# Varying a minibinder against 8-oxo-dGTP diphosphatase

A phenylalanine sits in a loop just ahead of the last helix of 8-oxo-dGTP diphosphatase from Gammaproteobacteria, with both nonpolar and acidic residues nearby. This surface is the site for a 74-residue minibinder. All structures here are computed, and each outcome reflects how a model rates the interface rather than a measurement.

Target sequence: MVISVAAGIIMRDEQVFIALRSQDKHQGGCWEFPGGKVEQEEAPSAALARELAEECGIQVQESTPFQLIRHDYSDKSVELHFFKVTDFAGEPHGKEGQEVAWVPLSELAHYTFPEANVPIVEALLKR

Starting binder: RRELLEAALERAKEVMRTNRREYPDYPDGSPGNRFNPNQGLRLSAAKFLEPGETLTPEELAALRARFDAWLAAQ

Folding the sequences together gives this model.
């Protein structure tokens, strides 16, 4: 069984848009890149566009694959599809009421992310 | 390589001091903006690394021990 997630690294002016995960979810209180599960028979890029419209109120106009992270467990595999999103319509916001922030790349170290996301943040900071 | 690790440690100390100064309303143990030393050390080092380069587990453990000793002395 494979569970796929699509997440967007929404970028503008060397800043990244992140959202505070709900306190009542797994690892609540960590910051994360917006996104959600890829539905059956849905491409990860389509899931990205759908989820970003639902959560952040934007229409993705251009995205590029950034990294795919896979975790294999005894009974399932989880695939995390990260995309850079640099061309979009609308202003990103916490459409579901979540706290959000635009953060300069140089300040991402001040935030706590789920462990699965840390390699992605590291990759954004490396040259 | 040693100067890179020293710079990463000093950066992580600065991040911790900044978090405590700028975000005083987030008590220790609260979810959210709490500084996580392992993530903070890795992220503080990342700006000094080339693509594809990572800290080894040994390097991270050594940096963590030094960071913890510094923090305990505060």
């Amino acid at each position: 069984m494979v569970i796929s997630v699509a997440a967007g690294i929404i970028m503008r002016d060397e800043q990244v848009f992140i959202a505070l995960r709900s306190q009542d979810k797994h690892q609540g209180g960590c910051w994360e890149f917006p996104g959600g599960k890829v539905e059956q028979e849905e491409a990860p890029s389509a899931a990205l566009a759908r989820e970003l419209a639902e959560e952040c109120g934007i229409q993705v106009q251009e995205s590029t694959p950034f990294q795919l992270i896979r975790h294999d467990y005894s009974d399932k595999s989880v695939e995390l599809h990260f995309f850079k999103v640099t061309d979009f319509a609308g202003e990103p916001h916490g459409k579901e009421g979540q706290e959000v922030a635009w953060v300069p790349l140089s300040e991402l170290a001040h935030y706590t992310f789920p462990e699965a996301n840390v390699p992605i943040v590291e990759a954004l900071l490396k040259r | 390589r040693r100067e890179l690790l020293e710079a990463a440690l000093e950066r992580a100390k600065e991040v911790m001091r900044t978090n405590r100064r700028e975000y005083p309303d987030y008590p220790d143990g609260s979810p959210g903006n709490r500084f996580n030393p392992n993530q903070g050390l890795r992220l503080s080092a990342a700006k000094f690394l080339e693509p594809g380069e990572t800290l080894t587990p040994e390097e991270l453990a050594a940096l963590r021990a030094r960071f913890d000793a510094w923090l305990a002395a505060q």

Each round makes one change to the reference, the best design so far, which is initially the starting binder.

## Round 1: G32L

Binder G32 lies in a loop, grazing target G29 and W31. Leucine here is predicted to be damaging, and the variant cannot be placed reliably. The loop may need glycine's flexibility, or it may lack room for a side chain.

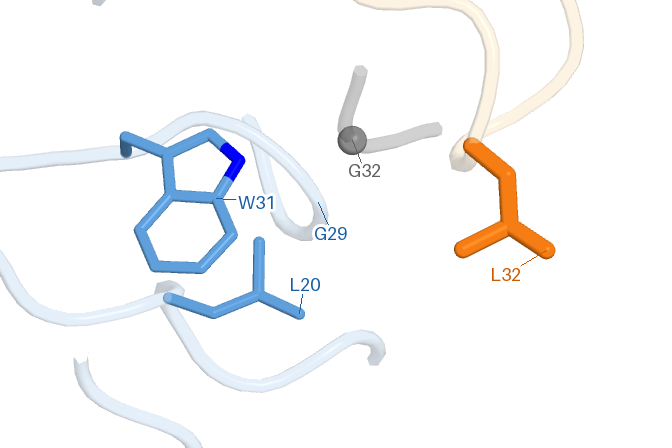
G32L laid onto the reference pose, with the old residue gray, the new one orange, and target L20, G29 and W31 blue. Only one of the repeated predictions is pictured each time, with dashes for its possible hydrogen bonds; some don't hold up in repeat predictions, and the text doesn't count them.

## Round 2: T18H

In the binder's first helix, T18 rests against target H110. Histidine is predicted to be neutral, so the reference stands. H18 keeps the contact, although neighboring binder N19 loses a hydrogen bond to the side chain of H110, suggesting that this bond is dispensable or compensated.

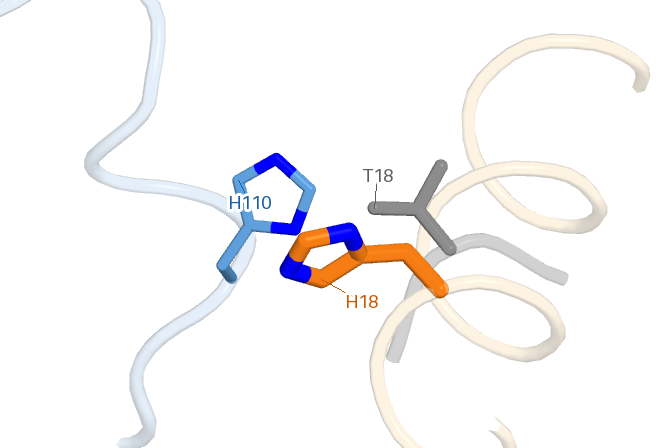
T18H beside target H110.

## Round 3: R34F

Binder loop residue R34 hydrogen bonds through its backbone to target T112. With phenylalanine, the design is far inferior by the score and has no dependable pose. A backbone bond does not itself require arginine, so the contacts leave this loss unexplained.

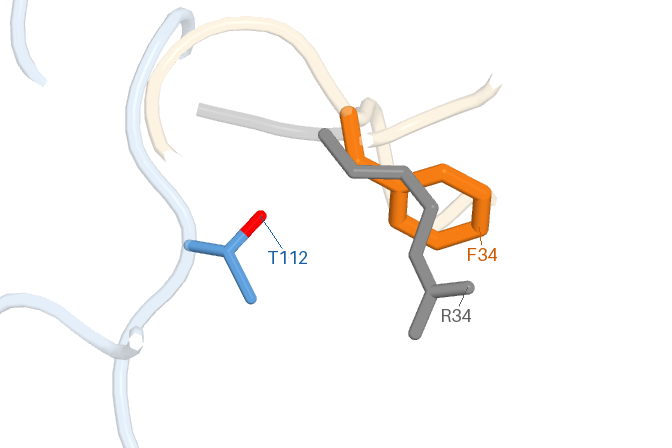
R34F laid onto the reference pose near target T112.

## Round 4: Q39D

Q39, in the binder's second helix, lies against target T112 and V118 and hydrogen bonds to the backbone of F113, the site's phenylalanine. Aspartate is predicted to be strongly deleterious, and the binder's placement becomes uncertain. Being shorter and lacking an amide donor, it probably cannot keep the bond, and it brings negative charge near target E115.

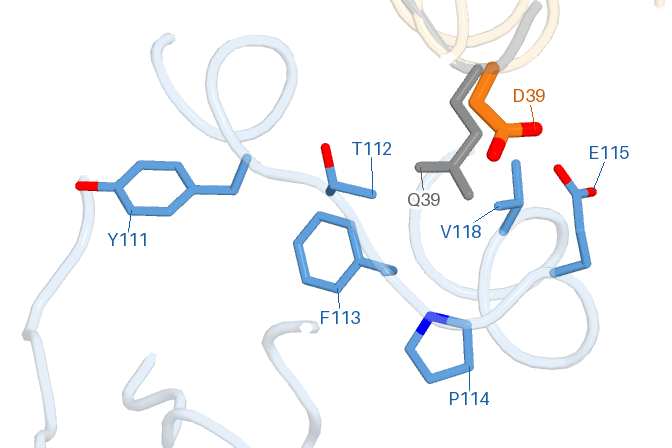
Q39D laid onto the reference pose among target T112, F113, E115 and V118.

## Round 5: N36S

N36, in the binder's loop, only brushes target T112 and E115. Serine is predicted to be tolerated but is not carried forward. It retains a light contact with T112, and one small polar residue seems to serve about as well as the other.

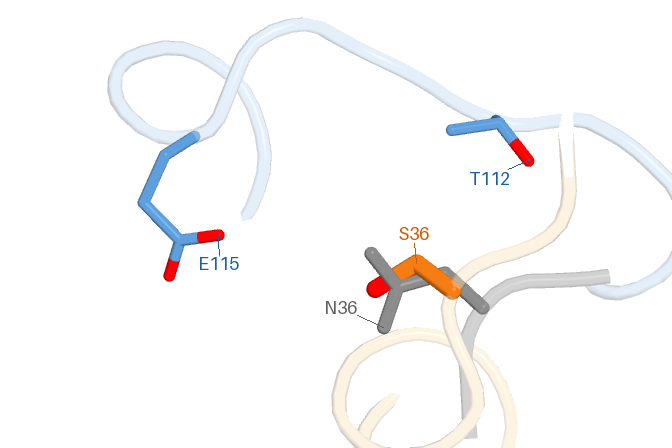
N36S near target T112 and E115.

## Round 6: P31N

Binder loop residue P31 has no consistent contact with the target. The asparagine variant is about level by the score, and proline stays. N31 just reaches target L20 and W31, probably too lightly to matter.

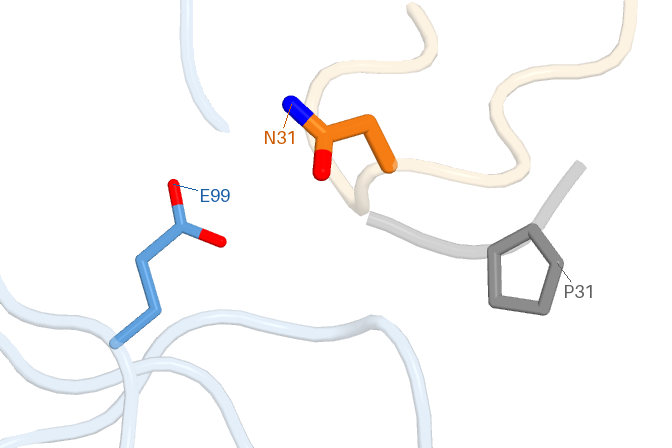
P31N near target E99, with the old binder laid onto the new pose.

## Round 7: Q39I

This change replaces the binder glutamine that contacts target T112 and V118 and bonds to the F113 backbone. Isoleucine is predicted to destabilize the complex, and no trustworthy pose emerges. Its hydrocarbon side chain cannot hydrogen bond, which is the likely cost.

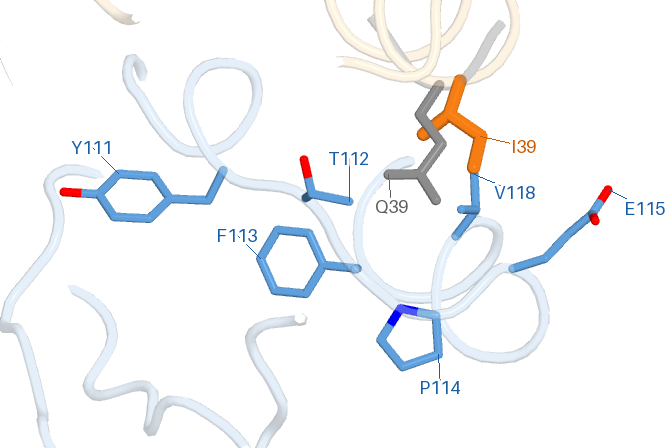
Q39I among target T112, F113, E115 and V118.

## Round 8: R42A

From the binder's second helix, R42 forms salt bridges with target E115 and E122 and leans on V118 and E122. The alanine variant is inferior by the score, with its contacts unresolved. Removing both the positive charge and the long side chain presumably leaves this acidic patch without a partner.

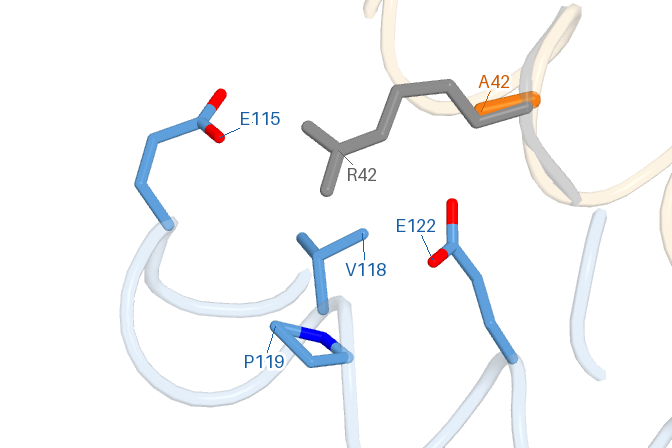
R42A facing target E115, V118 and E122.

## Round 9: P51D

P51, in the loop after the binder's second helix, sits against the target's last residue, R127. Aspartate is predicted to be deleterious, and the model cannot settle on a pose. Although an acid could pair with arginine, proline's ring may offer more through its packing surface and its restraint on the loop.

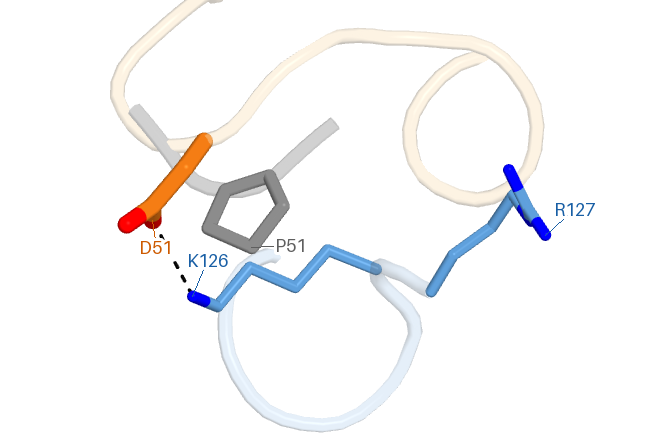
P51D beside target K126 and R127.

## Round 10: R11L

Binder R11 reaches from the first helix to hydrogen bond with the backbone of target S106. The change to leucine is predicted to be damaging. No reliable arrangement is available to inspect, but leucine has no side-chain donor, so this edge of the interface probably loses a tether.

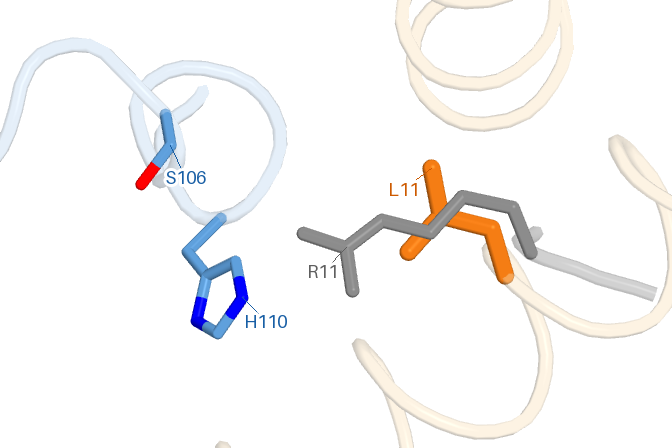
R11L near target S106 and H110.

## Round 11: R42P

Proline now replaces the binder arginine that pairs with target E115 and E122. It is predicted to destabilize the complex severely, leaving the pose in doubt. Like alanine, it removes the charge, and it probably also distorts the second helix, which would explain the larger penalty.

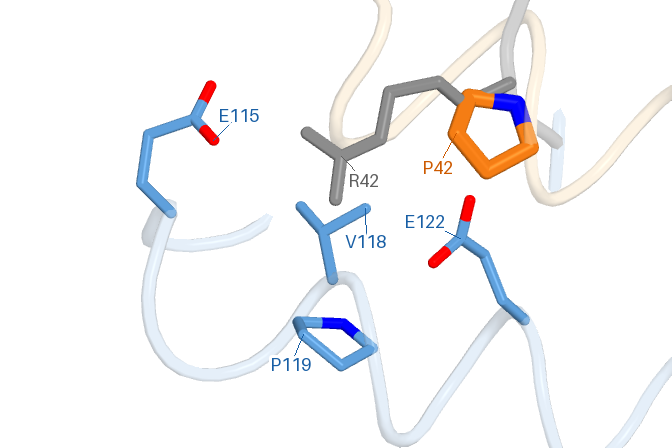
R42P laid onto the reference pose opposite target E115, V118 and E122.

## Round 12: L43I

L43, in the binder's second helix, nestles among target A109, F113, V121, E122 and L125. Isoleucine is predicted to be neutral and is not adopted. I43 keeps A109, F113 and V121 and gains target L108, but gives up E122 and L125, while binder N33 comes against target T112. The gains and losses appear to cancel.

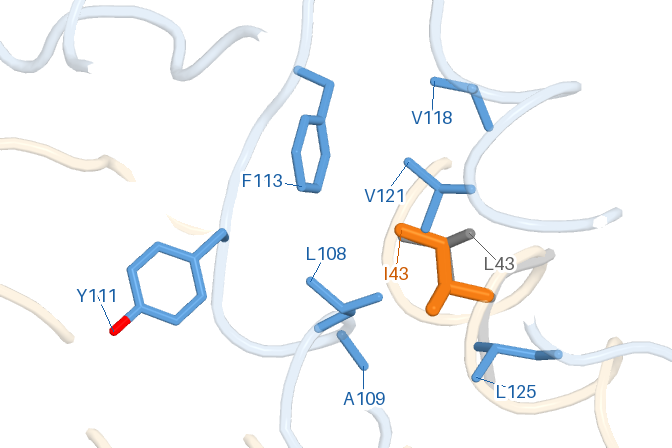
L43I among target L108, A109, F113, V121 and L125.

## Round 13: K47V

Further along the binder's second helix, K47 makes only glancing contact with target L125. Valine is predicted to be beneficial, and this variant becomes the reference. V47 packs against L125, suggesting that a compact nonpolar side chain suits that leucine better than a flexible, charged one.

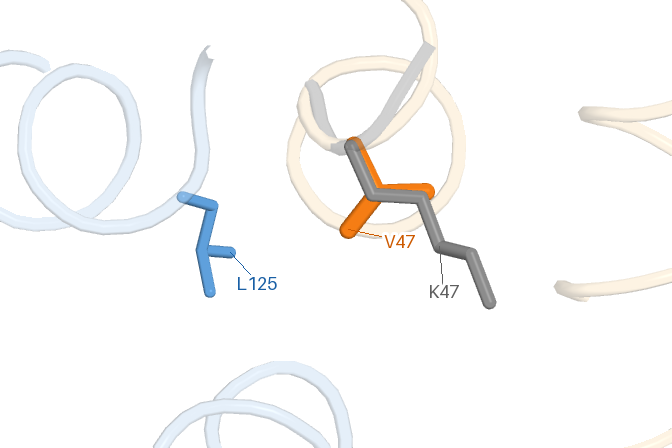
K47V beside target L125.

## Round 14: Q39L

In the new reference, binder Q39 touches target T112 and V118 and hydrogen bonds to both E115 and the F113 backbone. The leucine variant is far inferior by the score and cannot be positioned with confidence. Aspartate, isoleucine and leucine all lack glutamine's amide, which points to its hydrogen bonding as the important feature.

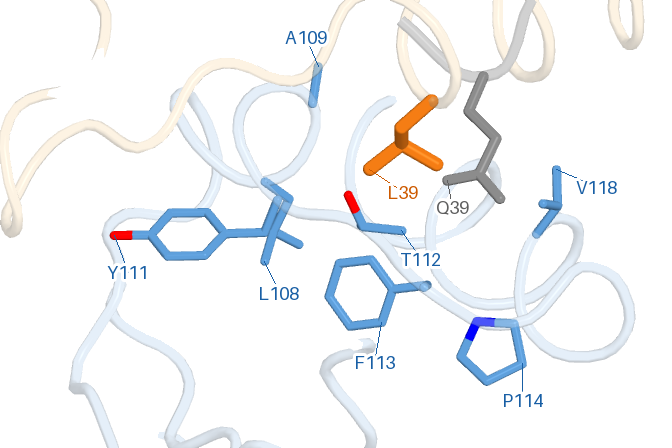
Q39L among target Y111, T112, F113 and V118.

## Round 15: R42H

Binder R42 still bridges target E115 and E122 and lies against V118. Histidine is predicted to be highly damaging, with no clear pose. Shorter and mostly uncharged at neutral pH, it probably cannot engage the glutamates as arginine does.

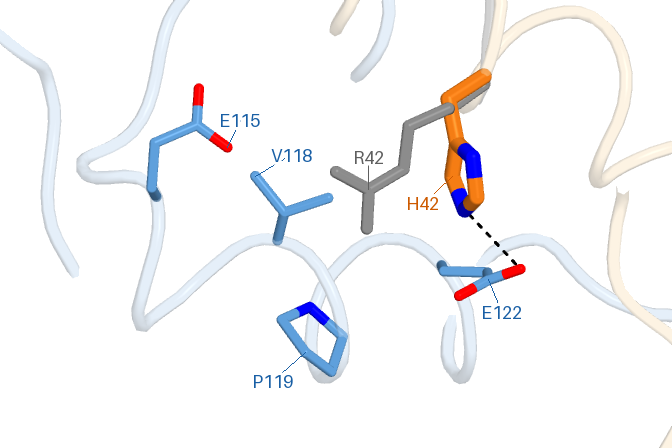
R42H facing target E115, V118 and E122.

## Round 16: F48Y

At the end of the binder's second helix, F48 skims target R127. Tyrosine is predicted to be tolerated, and the reference keeps phenylalanine. Y48 makes the same marginal contact, so the added hydroxyl seems to find no useful partner.

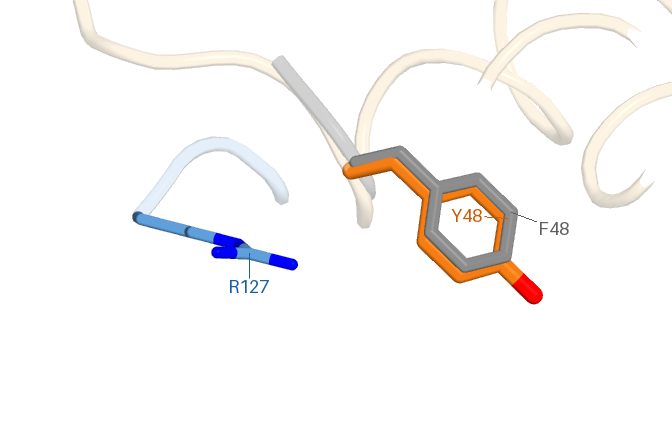
F48Y near target R127.

## Round 17: E53S

Binder loop residue E53 uses its backbone to hydrogen bond with target K126. Serine is predicted to be strongly deleterious, and the resulting pose is unreliable. Serine could make the same backbone bond, so that contact does not explain the outcome.

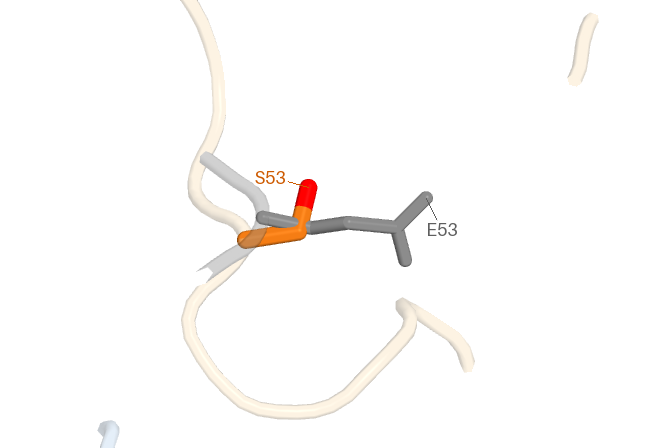
E53S, with no target residue close enough to be drawn.

## Round 18: L43F

Binder L43 occupies the largely nonpolar patch formed by target A109, F113, V121, E122 and L125. Phenylalanine is predicted to stabilize the complex and joins V47 in the reference. F43 keeps all these contacts and adds target V118. Where isoleucine trades some contacts for others, the larger ring appears to cover the patch more fully.

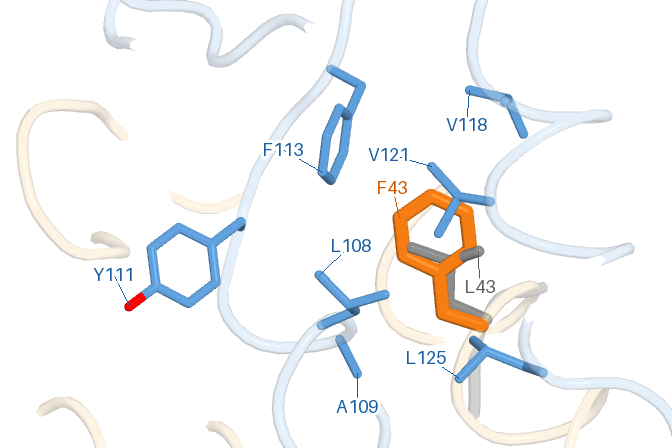
L43F among target A109, F113, V118, V121 and L125.

## Round 19: G40I

G40, in the binder's second helix, lightly touches target A109. Isoleucine is predicted to be advantageous and is kept.

I40 still only grazes A109, but contacts shift elsewhere. Binder N19 gains a hydrogen bond to the backbone of target H110, binder P31 settles against target W31, and binder N33 forms a backbone-to-backbone bond with target G29. Meanwhile, binder N36 loses a backbone bond to target T112, and binder R42 loses its salt bridge with target E115. The benefit may be indirect, with the replacement of glycine steadying the helix and repositioning the preceding loop.

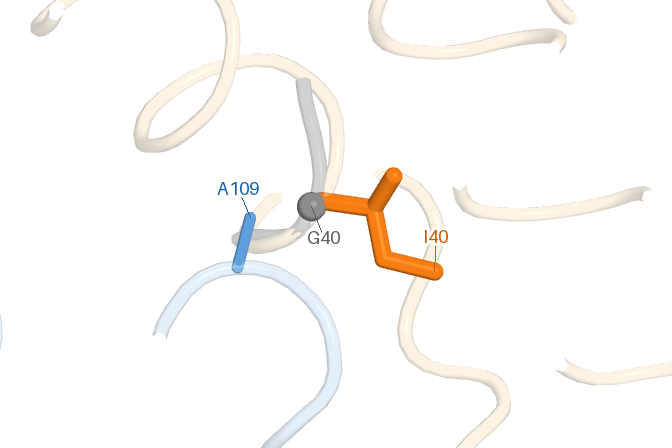
G40I beside target A109.

## The final design: G40I/L43F/K47V

The best design of the series carries G40I/L43F/K47V, all in the second helix. It is far superior to the start by the score, and its interface is predicted with confidence.

Final sequence: RRELLEAALERAKEVMRTNRREYPDYPDGSPGNRFNPNQILRFSAAVFLEPGETLTPEELAALRARFDAWLAAQ

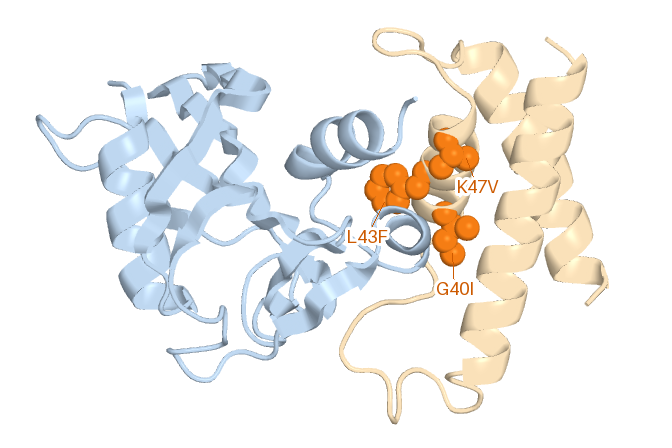
The whole final complex, with the target pale blue, the binder pale orange and the G40I/L43F/K47V side chains as orange spheres.

## What this target wants from a binder

The predictions favor a second helix that combines specific polar contacts with nonpolar packing. They prefer glutamine at binder position 39, bonding to the target's F113 backbone and E115, and arginine at 42, paired with target E122. Phenylalanine at 43 covers the patch around target F113, while valine at 47 meets target L125. Isoleucine is preferred to glycine at 40, possibly for structural support.

Around this core, the predictions favor keeping binder R11 for its bond to target S106, and G32, R34, P51 and E53 in the loops. Binder positions 18, 31, 36 and 48 each accept the one alternative tried. The changes to avoid are those that remove the amide at 39 or put a shorter, uncharged residue at 42. Loop changes also call for caution, since a residue that meets the target only through its backbone can still be predicted to matter greatly.